The starting design is a nanobody against a YgiT-type zinc finger protein from Bacillales, and it sits on its target mainly through a long CDR3 loop.

Target sequence: MLLAERQKKQRVETPCRCGSNASLQIGTVEHLVGKSQILIHNIPHYYCSFCGRKSYDINMKVTPFLKIAYKRGLKEFDWNQKDSLL

Starting nanobody: QVQLQESGGGLVQPGGSLRLSCAASGDISDNYNWGWYRQAPGHQRELVAVKRVGGPTAYTESVKGRFTISRDNARKMVYLQMNSLKPEDTAVYYCNALSISIHDGDGPSYDYWGQGTQVTVSS

Computed backbone of the complex, before any changes:
Amino acid sequence: MLLAERQKKQRVETPCRCGSNASLQIGTVEHLVGKSQILIHNIPHYYCSFCGRKSYDINMKVTPFLKIAYKRGLKEFDWNQKDSLL
Amino acid sequence: QVQLQESGGGLVQPGGSLRLSCAASGDISDNYNWGWYRQAPGHQRELVAVKRVGGPTAYTESVKGRFTISRDNARKMVYLQMNSLKPEDTAVYYCNALSISIHDGDGPSYDYWGQGTQVTVSS
């Protein structure tokens, strides 16, 4: 399987800065926006089981939804229902 | 903002020991994975040891049994005890704090780095 082909779609692994690989998973990711913690449930993300680094695919635009959630004082939301925030 | 300052590097003979220290300051109220990385000339920076929140401490294979990472939460210090040092351990060693949360949007987990401390192991 070719990394270039996977880069046009969501990749199952991506290199981690620690030298290992991060694997694609779906789960809850904590975000800190200012002093507020916001949990996003059911969100695809990469997780490195060696160092613990988390990241998103470059094509995922999470920030706009975090800003809306922050403005409304929400402490969590489900990624599969994110469009209901718009 | 987190600031990290390493100390304790130096020149040591093969088989010797050093203890690196990392003083952390600033806004450290968040939970962090505390780690040590190293970079030798011409090589990529590599993870040496990490204390993960909610997970086991991890070491790169080449240092297992020789290096020990530890933390003093009260003094806001992270240590790397390095025993049985080898010439291959020669590198600049960096303290790292990796947030378990993603900060301010779409980027990867935030981390903070010290300036590094040189460890030289030579006969």
């Amino acid at each position: 399987m070719l990394l270039a082909e996977r880069q046009k779609k969501q990749r199952v692994e991506t290199p981690c800065r620690c030298g290992s690989n991060a694997s694609l998973q779906i789960g809850t990711v904590e975000h800190l926006v200012g002093k507020s913690q916001i949990l996003i449930h059911n969100i695809p993300h990469y997780y490195c089981s060696f160092c613990g680094r988390k990241s998103y695919d470059i094509n995922m635009k999470v920030t706009p939804f975090l800003k809306i959630a922050y403005k409304r004082g929400l402490k969590e939301f489900d990624w599969n229902q994110k469009d209901s925030l718009l | 903002q987190v600031q990290l300052q390493e100390s304790g590097g130096g020149l040591v003979q093969p088989g010797g020991s050093l203890r690196l220290s990392c003083a952390a300051s600033g806004d450290i109220s968040d939970n962090y994975n505390w780690g040590w990385y190293r970079q030798a000339p011409g090589h990529q920076r590599e993870l040496v040891a990490v204390k993960r929140v909610g997970g086991p401490t991890a070491y790169t294979e080449s240092v297992k049994g020789r290096f020990t990472i530890s933390r003093d939460n009260a003094r806001k210090m992270v240590y790397l005890q390095m025993n049985s040092l080898k010439p291959e351990d020669t590198a600049v060693y960096y303290c790292n704090a990796l947030s378990i949360s993603i900060h301010d949007g779409d980027g990867p987990s935030y981390d903070y780095w010290g300036q590094g401390t040189q460890v030289t192991v030579s006969s």

Residues are numbered sequentially along each chain, not by an antibody scheme. All structures and outcomes here are computed predictions, and none has been checked by experiment.

The binder's CDR3 forms backbone hydrogen bonds with two target strands, at Glu30 and Leu32 on one and Lys54 on the other, and reaches a helix at Thr63. Beside it, residues from CDR1, CDR2 and the framework meet the target loops that carry Cys18, Phe50 and Cys51. This design is the first running best.

## Mutant 1: Ile102Phe

With Ile102Phe, predicted binding is weakened relative to the starting design. In CDR3, Ile102 packs against the target's Val29, His31, Lys54 and Tyr56 while its backbone pairs with Glu30 and Leu32. Phenylalanine keeps all of this and also reaches Ser55, so no lost contact explains the result. The rigid ring may fit between the strands less comfortably than a branched aliphatic group.

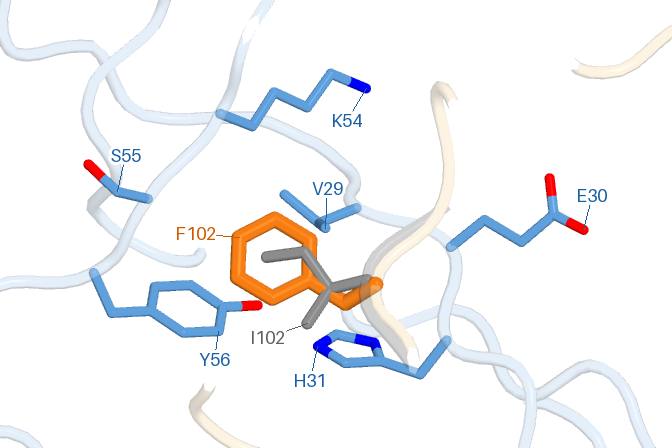
Ile102Phe beside target Val29, His31, Lys54 and Tyr56, with the old side chain gray, the new one orange and the target's residues blue. Throughout, dashed lines are the polar contacts of just the one model drawn; some don't hold up in repeat predictions, and the text doesn't count them.

## Mutant 2: Asn33Tyr

The likely effect of Asn33Tyr is that binding gets much weaker. Asn33, in CDR1, hydrogen-bonds to the backbone of the target's Cys51. With tyrosine, the complex cannot be modelled reliably. A short amide suits a close approach to backbone, and the much longer phenol probably cannot take its place.

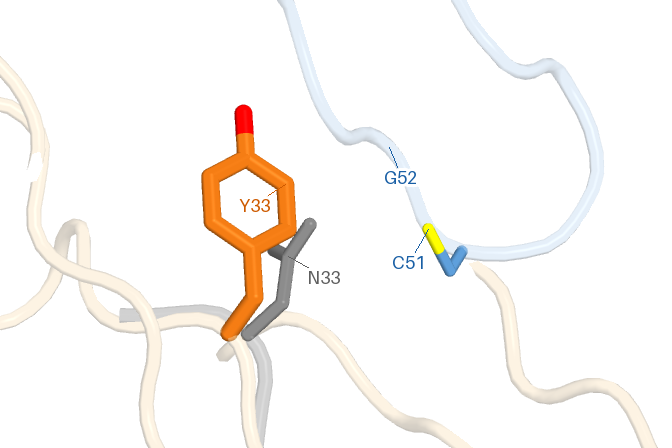
Asn33Tyr laid onto the earlier design's pose, near target Cys51 and Gly52.

## Mutant 3: Ile100Gln

If the binder acquires Ile100Gln, the complex is expected to be less stable. Either residue at this CDR3 position bonds through its backbone to the target's Lys54, so the contacts leave the loss unexplained. Isoleucine favors extended backbone and may help to shape the loop.

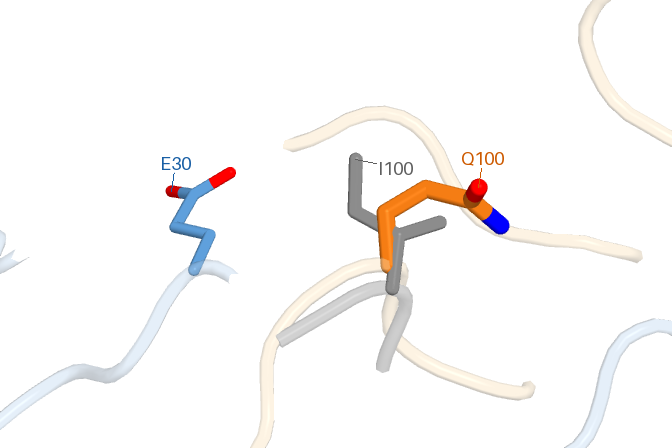
Ile100Gln near target Glu30.

## Mutant 4: Ser101Asp

Ser101Asp greatly weakens predicted binding. The CDR3 serine hydrogen-bonds to the target's Glu30 and rests against Glu30 and Leu32, whereas the mutant has no dependable modelled position on the target. Aspartate would put one carboxylate next to another, making repulsion a plausible cause.

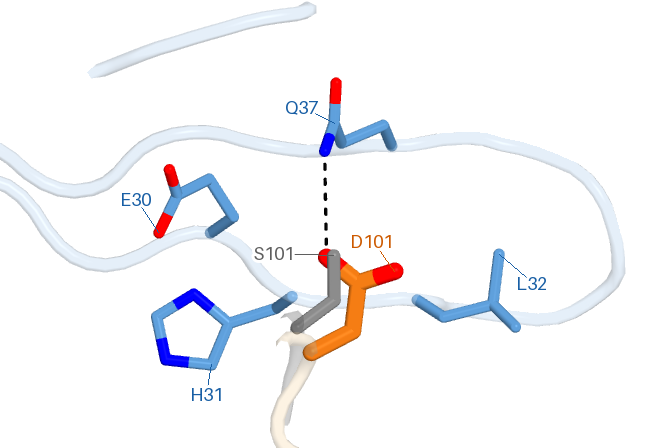
Ser101Asp with target Glu30, His31, Leu32 and Gln37.

## Mutant 5: Asp111Ile

Binding is likely to be far weaker with Asp111Ile. Near the end of CDR3, Asp111 forms a salt bridge with the target's Arg53. Isoleucine offers that charge no partner, and the predicted arrangement becomes unreliable, which suggests that the ion pair helps anchor the loop.

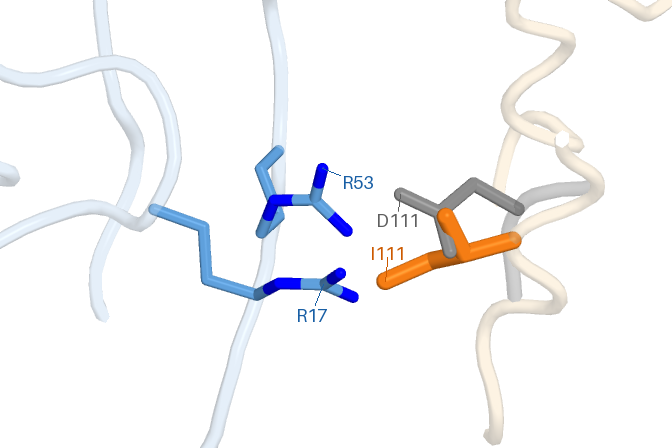
Asp111Ile laid onto the earlier design's pose, near target Arg17 and Arg53.

## Mutant 6: Pro108Glu

Given Pro108Glu, the modelled complex is more stable. The CDR3 proline only grazes the target's Lys54 and Ser55. Glutamate packs against Ser55 and forms a salt bridge with Arg17, while the binder's neighboring Gly107 gains a backbone hydrogen bond with target Tyr56. The gain may come both from matching a basic patch and from releasing proline's constraint on the backbone. This mutant becomes the running best.

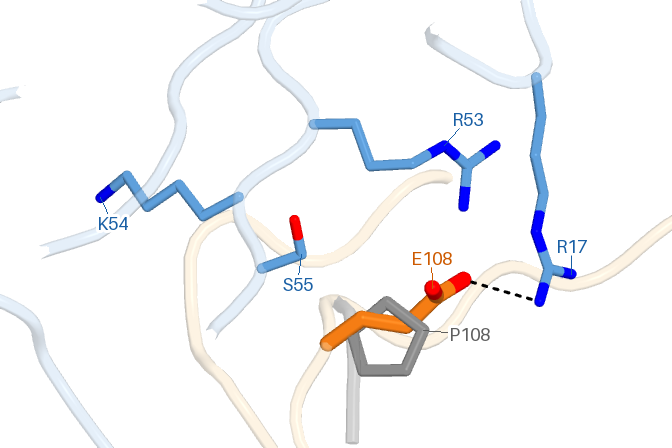
Pro108Glu with target Arg17, Arg53, Lys54 and Ser55.

## Mutant 7: Leu98Ile

Leu98Ile lowers predicted affinity relative to the running best. At the base of CDR3, leucine lies across the target's Cys51, Gly52 and Arg53. Isoleucine loses Gly52, and a new salt bridge from binder Asp111 to target Arg17 does not compensate. The two side chains are isomers, so branching closer to the backbone probably gives a poorer fit.

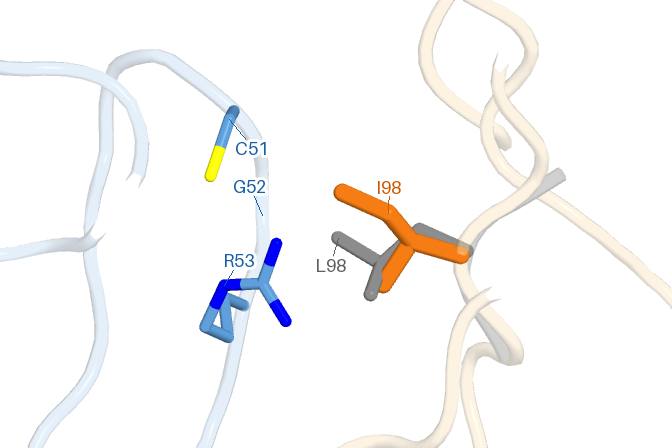
Leu98Ile against target Cys51, Gly52 and Arg53.

## Mutant 8: Ala58Met, Tyr59Ser, Gly105Ser

The likely effect of Ala58Met, Tyr59Ser and Gly105Ser together is little change in binding. In CDR2, methionine rests on the target's Phe50 as alanine does, and position 59 stays at that ring's margin. Position 105, in CDR3, still only brushes target Thr63. New hydrogen bonds from binder Arg52 to target Tyr47 and from binder Asp104 to Thr63 bring no clear benefit, and the replacements are not kept.

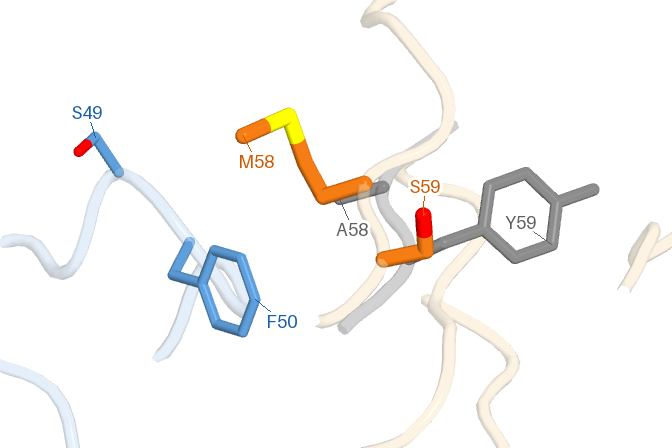
Ala58Met and Tyr59Ser near target Ser49 and Phe50.

## Mutant 9: Ser101Arg

With Ser101Arg, the complex is expected to be more stable. In the running best, serine simply lies against the target's Glu30, His31 and Leu32. Arginine gives up His31 but forms a salt bridge with Glu30, supplying the complementary charge that aspartate could not. Farther along the loop, Asp104 and Gly105 gain hydrogen bonds to target Gly34 and Thr63, respectively. Arg101 joins Glu108 in the running best.

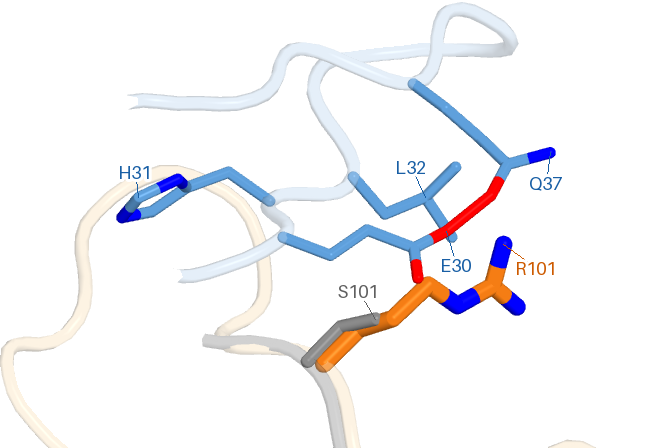
Ser101Arg with target Glu30, His31, Leu32 and Gln37.

## Mutant 10: Arg101Ile

Predicted binding is sharply weakened by Arg101Ile. Isoleucine covers the target's Glu30, His31 and Leu32 but cannot form the salt bridge. The binder's Arg52, Ile100 and His103 also lose contacts, with target Phe50, Lys54 and Leu32, respectively. Since uncharged serine is workable here, the trouble may include placing a bulky nonpolar group against a carboxylate.

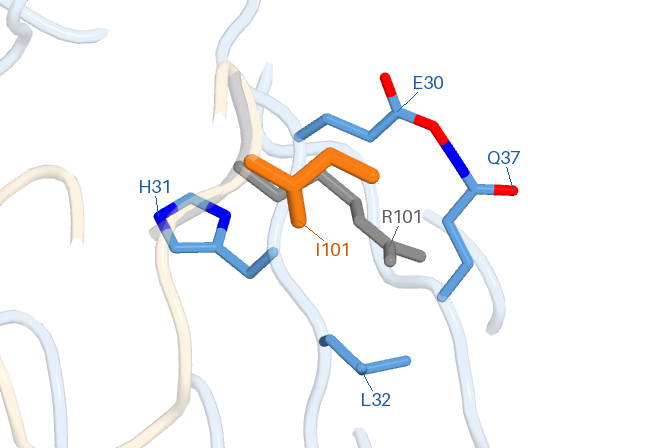
Arg101Ile with target Glu30, His31, Leu32 and Gln37.

## Mutant 11: Ile100Ala, Gly107Val, Asp111Arg

Ile100Ala, Gly107Val and Asp111Arg together are likely to make binding much weaker. Positions 100 and 107 keep their backbone bonds to the target's Lys54 and Tyr56. Arg111, however, loses the salt bridge and brings positive charge near target Arg17 and Arg53. The binder's Asn33 and Ser109 each lose a hydrogen bond too. Charge reversal is a reasonable suspect, given Asp111Ile, but the three effects cannot be separated.

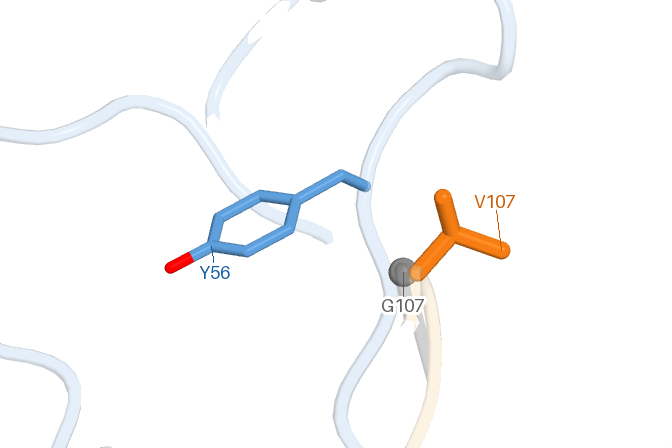
Gly107Val beside target Tyr56.

## Mutant 12: Gly105Glu

Should the binder acquire Gly105Glu, the modelled complex is less stable. The backbone of Gly105 hydrogen-bonds to the target's Thr63, whereas glutamate makes only glancing contact. The bond from binder Asp104 to target Gly34 also disappears. A long acidic side chain may disturb this already acidic stretch of CDR3.

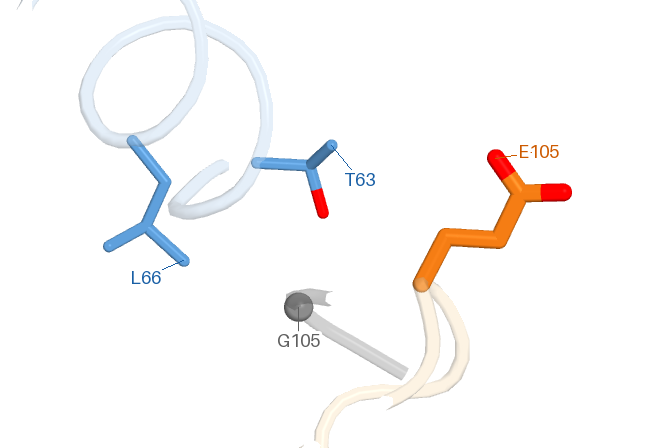
Gly105Glu near target Thr63 and Leu66.

## Mutant 13: His103Arg, Gly107Lys, Ser109Asn

His103Arg, Gly107Lys and Ser109Asn, all in CDR3, together improve predicted binding. Arg103 has less contact with the target's Leu32 than histidine does. Lys107 retains the backbone pairing with target Tyr56, packs against Ile58 and hydrogen-bonds to the backbone of Ile58 and Met60, as suits a long chain ending in a donor. Asn109 preserves serine's hydrogen bonds while shifting its packing from target Arg53 to Lys54.

Elsewhere, the binder's framework Leu47 gains a backbone bond with target Cys18, and Arg101 reaches target Gln37, although a few other contacts lapse. Lysine's new bonds are an attractive explanation, but no mutant isolates them. All three replacements enter the running best.

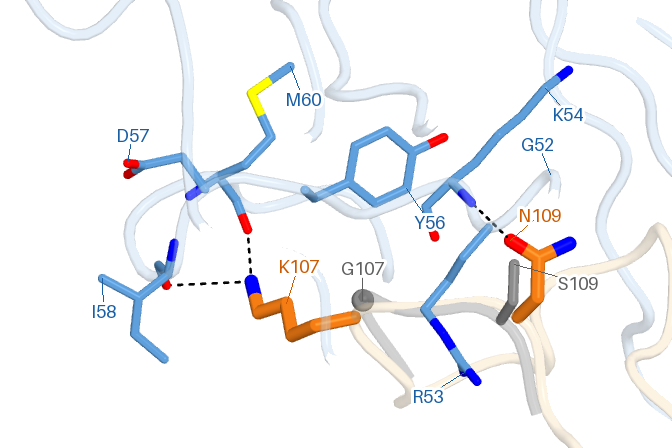
Gly107Lys and Ser109Asn along target Arg53, Lys54, Tyr56, Ile58 and Met60.

## Mutant 14: Val50Ile, Arg52Ile, Gly105Ser

With Val50Ile, Arg52Ile and Gly105Ser, binding is likely to be neither stronger nor weaker. In CDR2, Ile50 moves into contact with the target's Cys51, and Ile52 keeps arginine's packing there but loses its hydrogen bond to Ser49. Ser105 gives up the bond to target Thr63, which binder Asp104 takes over. Gains and losses appear to balance, and the running best stands.

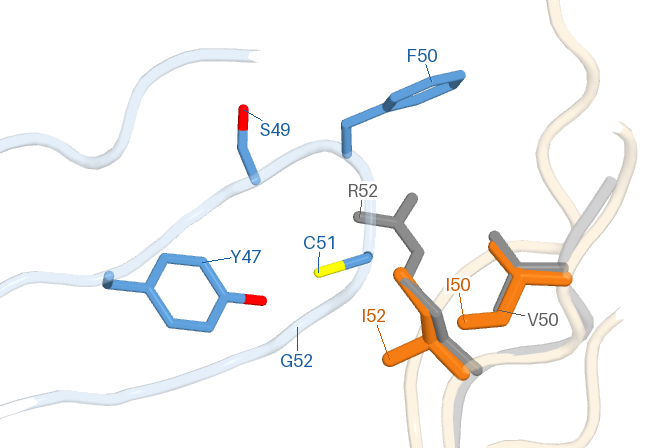
Arg52Ile and Val50Ile near target Tyr47, Ser49, Phe50 and Cys51.

## Mutant 15: Val50Ala

The complex is expected to be about as stable with Val50Ala as before. The binder's valine only skims the target's Phe50 and Cys51, and alanine skims Phe50 alone, so little packing seems to be at stake. The replacement is not carried forward.

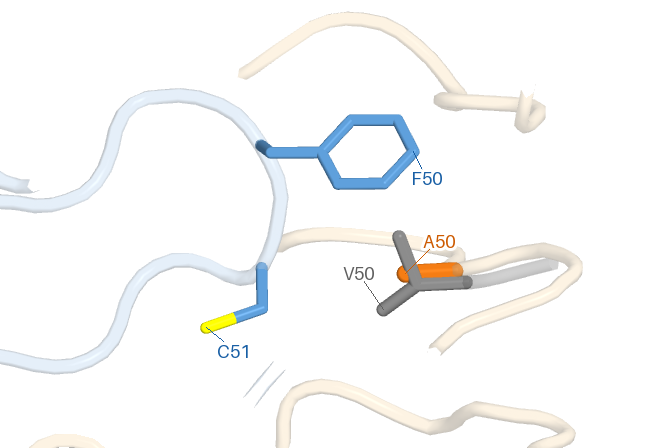
Val50Ala near target Phe50 and Cys51.

## Mutant 16: Tyr59Arg, Gly105Ala, Tyr110Phe

Tyr59Arg, Gly105Ala and Tyr110Phe leave predicted binding essentially unchanged. Position 59 remains peripheral to the target's Phe50, while Phe110, in CDR3, packs more closely than tyrosine on target Leu32. Ala105 loses the bond to target Thr63. Binder Asp104 again picks it up, though it loses a salt bridge with target Lys67. That handover, absent with Gly105Glu, may explain why the small residues at 105 seem tolerated. None of the three is kept.

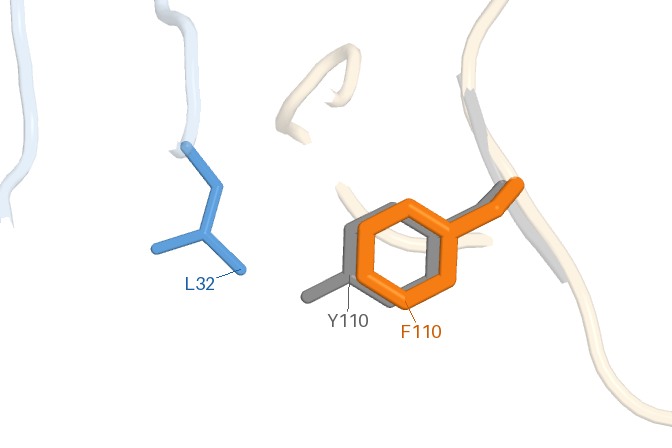
Tyr110Phe beside target Leu32.

## What the target wants

The best design overall is mutant 13, which carries Ser101Arg, His103Arg, Gly107Lys, Pro108Glu and Ser109Asn. It is predicted to bind far better than the starting design, and its interface is modelled with confidence.

Final nanobody: QVQLQESGGGLVQPGGSLRLSCAASGDISDNYNWGWYRQAPGHQRELVAVKRVGGPTAYTESVKGRFTISRDNARKMVYLQMNSLKPEDTAVYYCNALSIRIRDGDKENYDYWGQGTQVTVSS

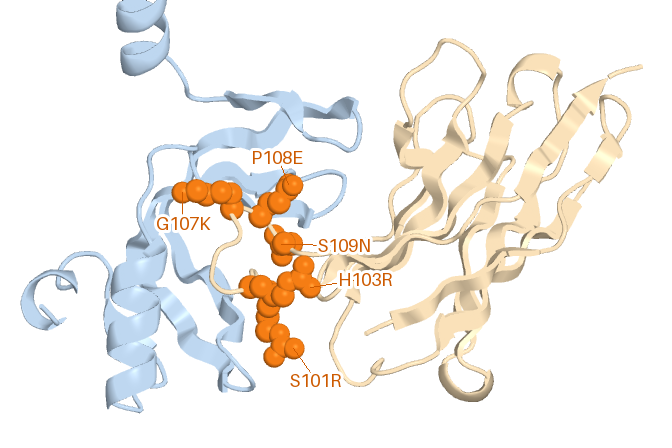
The whole final complex, with the target pale blue, the binder pale orange and the side chains that differ from the start as orange spheres.

The predictions favor a CDR3 that pairs its backbone with the target through positions 102, 104, 107 and 109, and whose side chains match the local charge. Binder Glu108 and Asp111 both end up bridging the target's Arg17 and Arg53. Arginine is preferred at binder position 101, where it first pairs with target Glu30 and, in the final design, packs against it while hydrogen-bonding to Gln37. Lys107 is favored in company with Arg103 and Asn109.

Shape matters at binder Leu98, Ile100 and Ile102, each preferred to the alternatives tried, and at Asn33, whose compact amide meets the target's backbone. The binder's Tyr37 and Leu47 pack around target Cys18 throughout from start to final design but are never varied. Binder positions 50, 52, 58, 59 and 110 appear more permissive, mostly on the evidence of combined replacements. The predictions argue against aromatic bulk at 33 or 102, aspartate or isoleucine at 101, glutamate at 105, and loss of the acid at 111.